# A minibinder against a MazG-like protein

A tryptophan projects from a helix of the target, a MazG-like family protein from Bacillota, and the 79-residue starting minibinder was modelled against the surface around it. Structures and outcomes alike were computed, so every effect on binding is a prediction.

Target sequence: MKELNEKIIKWAKDRDLDTKGTVEGQSIKTAEEISELIKGISKENLEMIKDSIGDIYVTLVIGNMLSKNIELNGIYEEVLKWQLKFVEEIKKENNKKTIINTLARNIQDVLRDNYNNISGLKYFLGNLIGISIIYNLEFKECVESAYNEIANRKGKTIDGQFIKEEDL

Starting binder: MIPLDELGRRLVEVIRRIKAKGRGSYLFLFAPFMLLDEYEEIKETTDPEEAEEKEAEFIEDAEHFLEIAEDFLARAARR

Predicted complex (target, then binder):
């Protein structure tokens, strides 16, 4: 995951997100991507779920860059280690309403914390990886797919957020 | 700040209550299993500096989990 995090950070810096982005703007973007995951789960749309998981993680990397420059790869590896111990238990917890309620809590936490709560980041990332396990998705592949999609995306950073060219 | 042994007891009790009331996916996707392992790992750590770091991490993680779990249990009681 370290190499992917570095690529995402380079992508962000090439678009001035490190100098023109804001933690507030990025936290709203993370909340937006969580809402897309909720939509994917509600509709049982596996492609939307996969895309949203990757997009959320990308926003976490950028938000972490803006907020405290913490090594997110270490947090990811710790959380993945625990989730892999409990794959069978996680797969039993596939109640759609409960998963969506958890994601609604994550929206509130992201908007409140602005990436400054390490325990909150651990729990959020754990929920995200847990959801990938529930839907039989490889979390790293979701992130790779999201990065590859944005790698050639053009746009500008306006009012603390990256706005893709088609939305300008 | 809640003492470490009190956090351990509250963690075990909250997990039992959640199981009795039904399940929240957030509460069973990650946190209970990680926290129980972290708590037991502290007991087995012999290096004082390492134990202190693990204790600080566990306290922060456990307090965050308990906040979420208490919200869940309060909402489940209204149903």
């Amino acid at each position: 995951m370290k190499e992917l995090n570095e690529k995402i950070i380079k992508w962000a810096k090439d678009r001035d997100l490190d100098t023109k982005g804001t933690v507030e703007g990025q936290s709203i973007k993370t909340a937006e991507e969580i809402s897309e995951l909720i939509k994917g789960i509600s509709k049982e749309n596996l492609e939307m779920i996969k895309d949203s998981i990757g997009d959320i993680y990308v926003t976490l990397v950028i938000g972490n860059m803006l907020s405290k420059n913490i090594e997110l790869n270490g947090i990811y590896e710790e959380v993945l280690k625990w989730q892999l111990k409990f794959v069978e238990e996680i797969k039993k917890e596939n109640n759609k309403k409960t998963i969506i309620n958890t994601l609604a809590r994550n929206i509130q936490d992201v908007l409140r914390d602005n990436y400054n709560n390490i325990s909150g980041l651990k729990y959020f990332l754990g929920n995200l990886i847990g959801i990938s396990i529930i839907y039989n998705l490889e979390f790293k592949e979701c992130v790779e797919s999201a990065y590859n999609e944005i790698a050639n995306r053009k746009g500008k950073t306006i009012d603390g957020q990256f706005i893709k060219e088609e939305d300008l | 700040m809640i003492p470490l042994d009190e956090l351990g007891r509250r963690l075990v009790e909250v997990i039992r209550r959640i199981k009795a009331k039904g399940r929240g996916s957030y509460l069973f996707l990650f946190a209970p299993f990680m926290l129980l392992d972290e708590y037991e790992e502290i007991k087995e750590t012999t290096d004082p500096e390492e134990a202190e770091e693990k204790e600080a991490e566990f306290i922060e993680d456990a307090e965050h989990f308990l906040e979420i779990a208490e919200d869940f249990l309060a909402r489940a009681a209204r149903r």

The binder's helix 2 lay against target Trp82 and Phe86, while its helix 3 ran past target Arg105, Ser119, Lys122 and Tyr123. Each candidate applied one or two swaps to the running best and was compared with it.

## The two contact helices

Swapping binder leucine 29 to glutamine and glutamate 67 to aspartate was predicted to destabilize the complex. Leu29 had made no consistent contact, and Glu67 had only grazed target Arg105. The candidate could not be placed reliably, and these sparse contacts did not explain why.

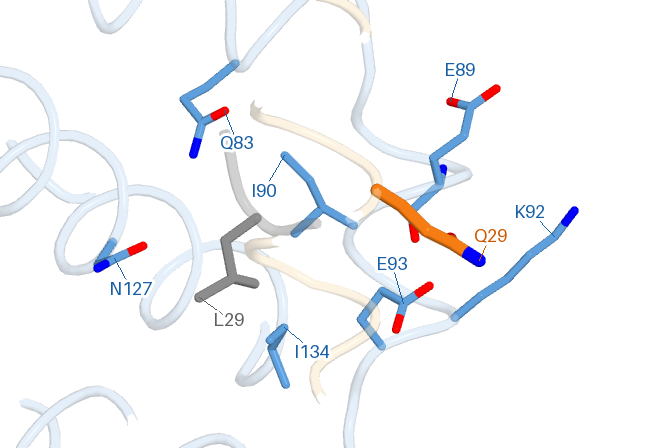
Leucine 29 to glutamine, laid onto the earlier pose near target Glu89 and Ile90, with the old side chain gray, the new one orange and target residues blue. Each close-up shows one of several predicted models, with close polar atoms joined by dashes; the description keeps to bonds found in a majority of the models.

The phenylalanine 33 to methionine variant looked like a worse binder than the running best in the prediction. Phe33 had rested against target Phe86, whereas methionine left the pose uncertain. A flexible chain probably replaced the flat aromatic face poorly.

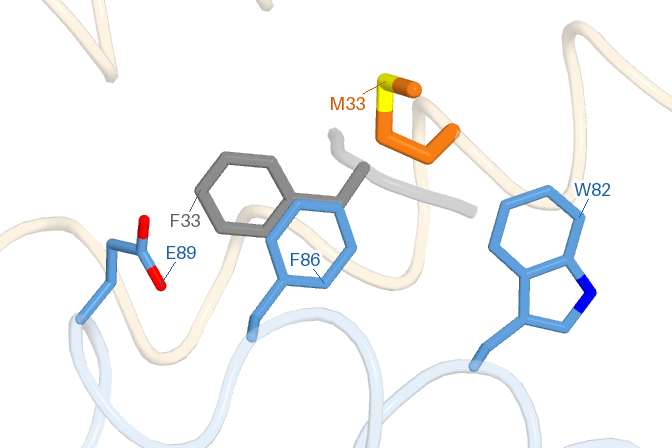
Phenylalanine 33 to methionine, beside target Trp82 and Phe86.

Changing histidine 64 to tyrosine and isoleucine 68 to valine seemed to help predicted binding. Tyr64 kept the histidine's contacts with target Ser119 and Gly120, reached Tyr123 and hydrogen-bonded to Asp109, as its longer, hydroxyl-tipped side chain allowed. Val68 touched target Arg105 and Tyr123, as isoleucine had. The pair became the running best, though this candidate could not apportion the credit.

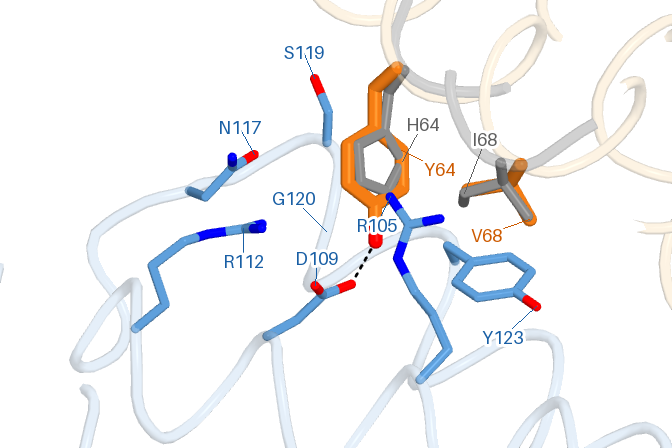
Histidine 64 to tyrosine and isoleucine 68 to valine, with target Arg105, Asp109 and Tyr123.

## The aromatic patch and its surroundings

The computed outcome of swapping phenylalanine 30 to histidine was a much less stable complex. Phe30 had nestled among target Val79, Trp82, Gln83, Phe86 and Gly126. Histidine gave no dependable pose, perhaps because its smaller, polar ring suited this largely hydrophobic site badly.

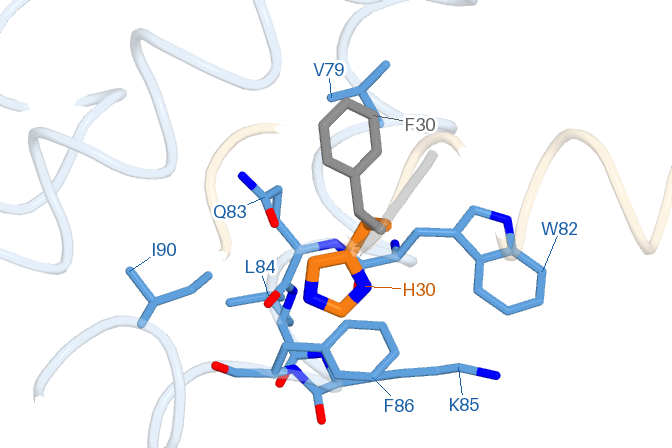
Phenylalanine 30 to histidine, laid onto the earlier pose by target Val79, Trp82 and Phe86.

The variant combining phenylalanine 28 to isoleucine with arginine 75 to histidine was predicted to bind about as well as the running best. Ile28 preserved the contact with target Tyr123, and His75 settled against Asn101, which arginine had only brushed. Elsewhere, binder Phe30 gained target Tyr123, but binder Asp61 lost a backbone hydrogen bond to Ser119. Neither swap was kept.

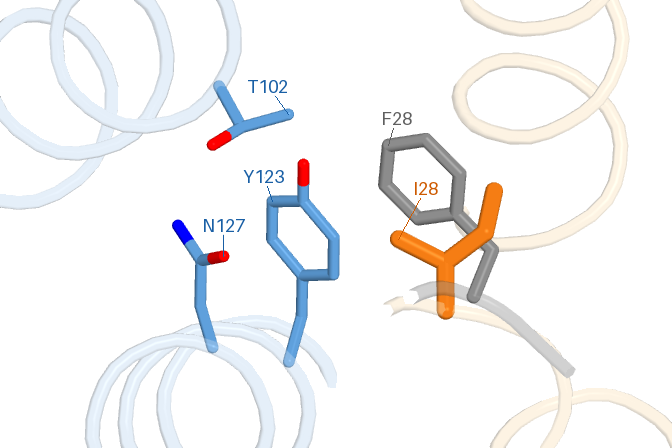
Phenylalanine 28 to isoleucine, near target Tyr123 and Asn127.

Changing phenylalanine 30 to methionine and glutamate 60 to serine seemed to do nothing to predicted binding. Met30 retained only target Gln83 and Phe86, while Ser60 hydrogen-bonded to Ser119, which glutamate had scarcely reached. Methionine's hydrophobicity may have sufficed, or the new bond may have offset a loss. The running best stood.

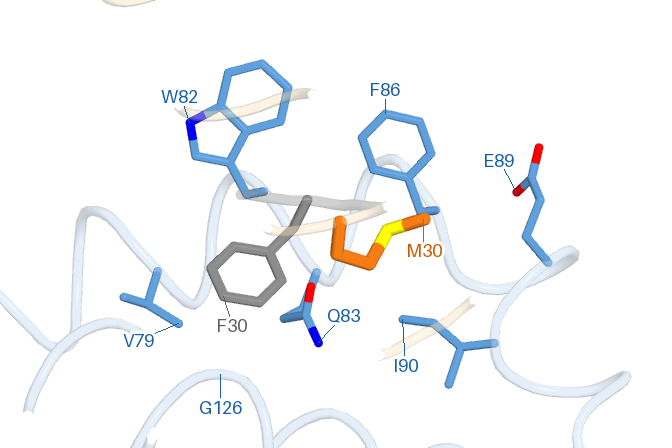
Phenylalanine 30 to methionine, among target Trp82, Gln83 and Phe86.

Swapping leucine 29 to glutamate strongly destabilized the modelled complex. In the running best, Leu29 now leaned on target Phe86; with glutamate, the binder had no clear placement. A negative charge was probably unwelcome beside that ring and target Glu89. The earlier glutamine candidate also fitted a preference for a nonpolar residue, although it had carried a second swap.

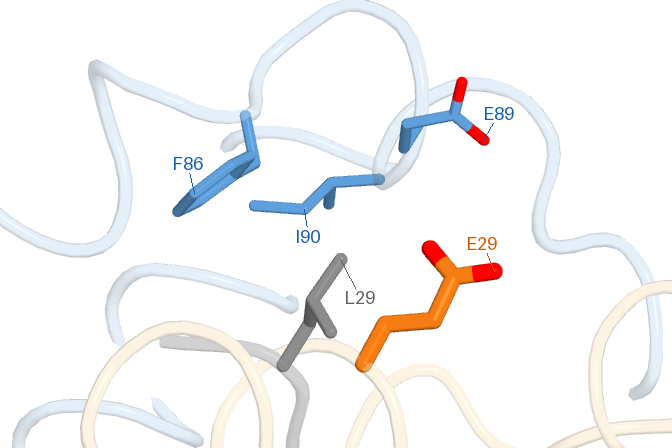
Leucine 29 to glutamate, near target Phe86 and Glu89.

With methionine 34 to leucine and glutamate 67 to tyrosine, the variant looked neither better nor worse in predicted binding. Leu34 stayed against target Glu78 but exchanged Trp82 for Val79. Tyr67 lay against target Arg105, where Glu67 had by then formed a salt bridge. The new contacts may simply have balanced the old, and neither swap was carried forward.

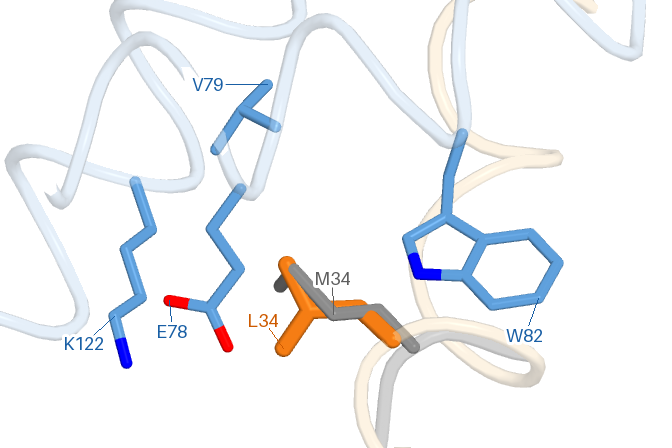
Methionine 34 to leucine, with target Glu78, Val79 and Trp82.

## Around target Lys122 and Trp82

Changing aspartate 61 to lysine and tyrosine 64 to glutamate seemed to hurt predicted binding severely. Asp61 had hydrogen-bonded to target Ser119 and formed a salt bridge with Lys122, while Tyr64 had bonded to Asp109. No reliable pose emerged. Each swap plausibly put a like charge near a former partner, but their effects could not be separated.

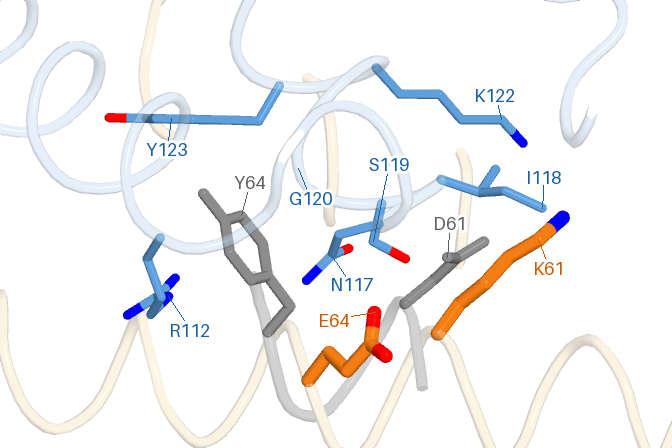
Aspartate 61 to lysine and tyrosine 64 to glutamate, with target Ser119, Lys122 and Tyr123.

The predicted outcome of phenylalanine 30 to arginine was a greatly destabilized complex. The ring's contacts around target Trp82 gave way to an unresolved pose. Taken with histidine and methionine, this suggested that the position needed hydrophobic bulk and tolerated polarity or charge poorly.

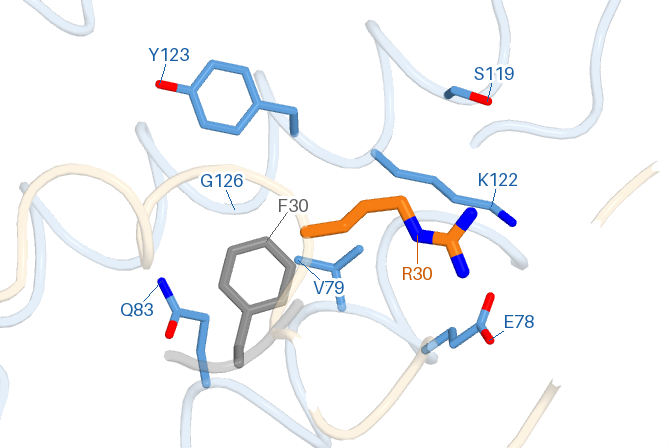
Phenylalanine 30 to arginine, laid onto the earlier pose near target Val79, Gln83 and Lys122.

The tyrosine 64 to histidine variant looked like a weaker binder in the prediction. This reversal left Val68 in place, and the model no longer positioned the binder with confidence. It thus isolated a benefit of tyrosine, probably its reach to target Asp109 and Tyr123.

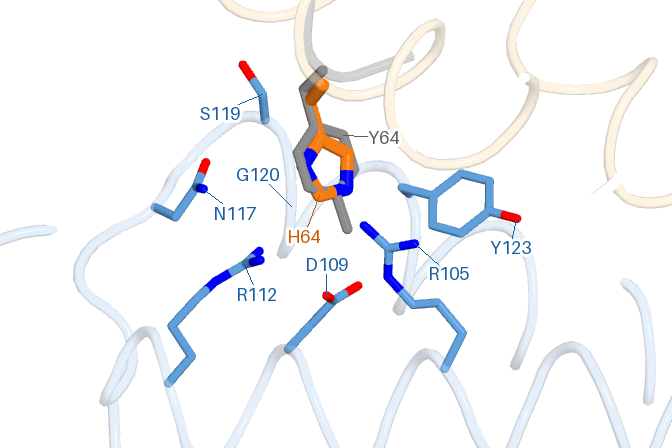
Tyrosine 64 to histidine, with target Asp109, Ser119 and Tyr123.

The aspartate 37 to asparagine change seemed to hurt computed binding. Asn37 still touched target Trp82, but the binder shifted: its Phe30 and Phe33 left Trp82, and its Leu29 left Phe86. New contacts from binder Tyr64 to target Asp113 and Asn117 apparently did not compensate. The charge may have helped hold helix 2 in place, though the local contact did not show how.

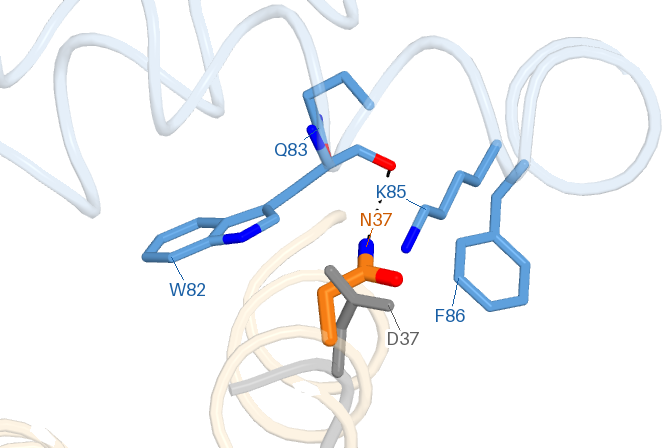
Aspartate 37 to asparagine, with the old binder laid onto the new pose beside target Trp82 and Lys85.

## The ends of the helices

Swapping tyrosine 26 to lysine was predicted to stabilize the complex. Lys26 kept the contacts with target Glu89 and Lys92 and added Glu93, while binder Leu27 gained a backbone hydrogen bond to Gln83. A positive charge plausibly suited the neighbouring glutamates, although no salt bridge appeared. This candidate became the running best.

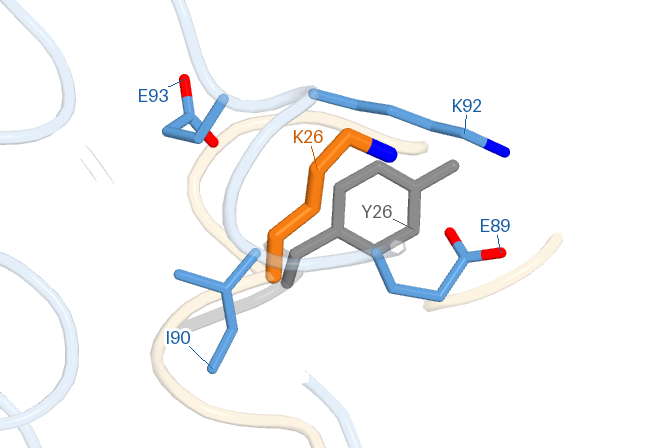
Tyrosine 26 to lysine, with target Glu89, Lys92 and Glu93.

The leucine 27 to glutamine variant looked like a far worse binder than the running best when modelled. The backbone bond to target Gln83 survived, but the contacts with Gly130, Ile131 and Ile134 vanished, and binder Phe65 lost target Tyr123. A polar amide was probably a poor match for the isoleucines' nonpolar surface.

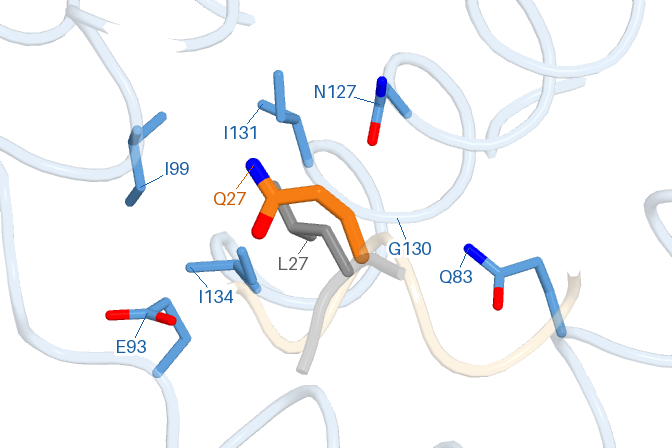
Leucine 27 to glutamine, near target Gly130, Ile131 and Ile134.

The arginine 75 to tryptophan change seemed to help predicted binding. Arginine had held no lasting contact, whereas Trp75 lay across target Lys97, Thr98 and Asn101. Binder Phe72 also reached Thr98, while some helix 2 contacts rearranged. The broad indole probably covered surface that the smaller histidine had not reached, and the swap was kept.

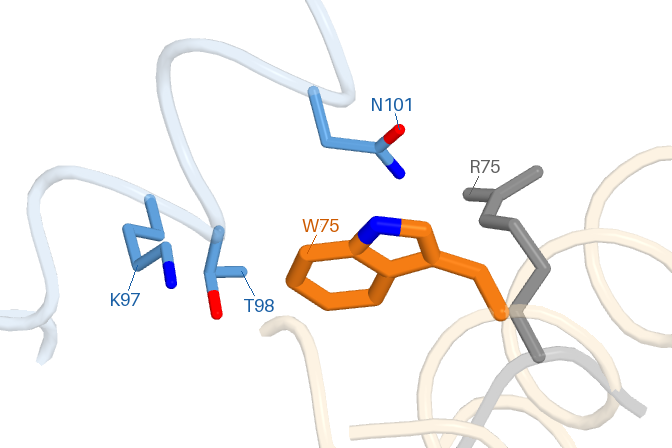
Arginine 75 to tryptophan, with target Lys97, Thr98 and Asn101.

## The interface as a whole

That candidate was the overall best, carrying Lys26, Tyr64, Val68 and Trp75. It was predicted to bind far better than the starting design, with a confidently modelled interface.

Final binder: MIPLDELGRRLVEVIRRIKAKGRGSKLFLFAPFMLLDEYEEIKETTDPEEAEEKEAEFIEDAEYFLEVAEDFLAWAARR

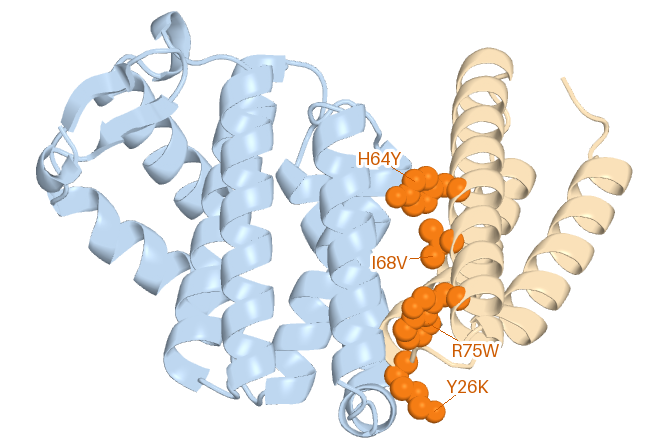
The final complex, with the target pale blue, the binder pale orange and side chains differing from the start as orange spheres.

On binder helix 2, the predictions favored hydrophobic side chains: Leu27 against target Ile131 and Ile134, and Leu29, Phe30 and Phe33 around target Trp82 and Phe86. Flanking them, they favored Lys26 near target Glu93 and Asp37, which finally formed a salt bridge with target Lys81.

On helix 3, they favored tyrosine at 64, reaching target Asp109, and a large aromatic at 75. Binder Glu57 and Asp61 paired with target Lys122, and Glu67 and Asp71 with Arg105, although none of these acids was tested alone.

The predictions argued against polar or charged residues at binder positions 27, 29 and 30, methionine at 33, neutralizing Asp37, and placing lysine at 61 together with glutamate at 64.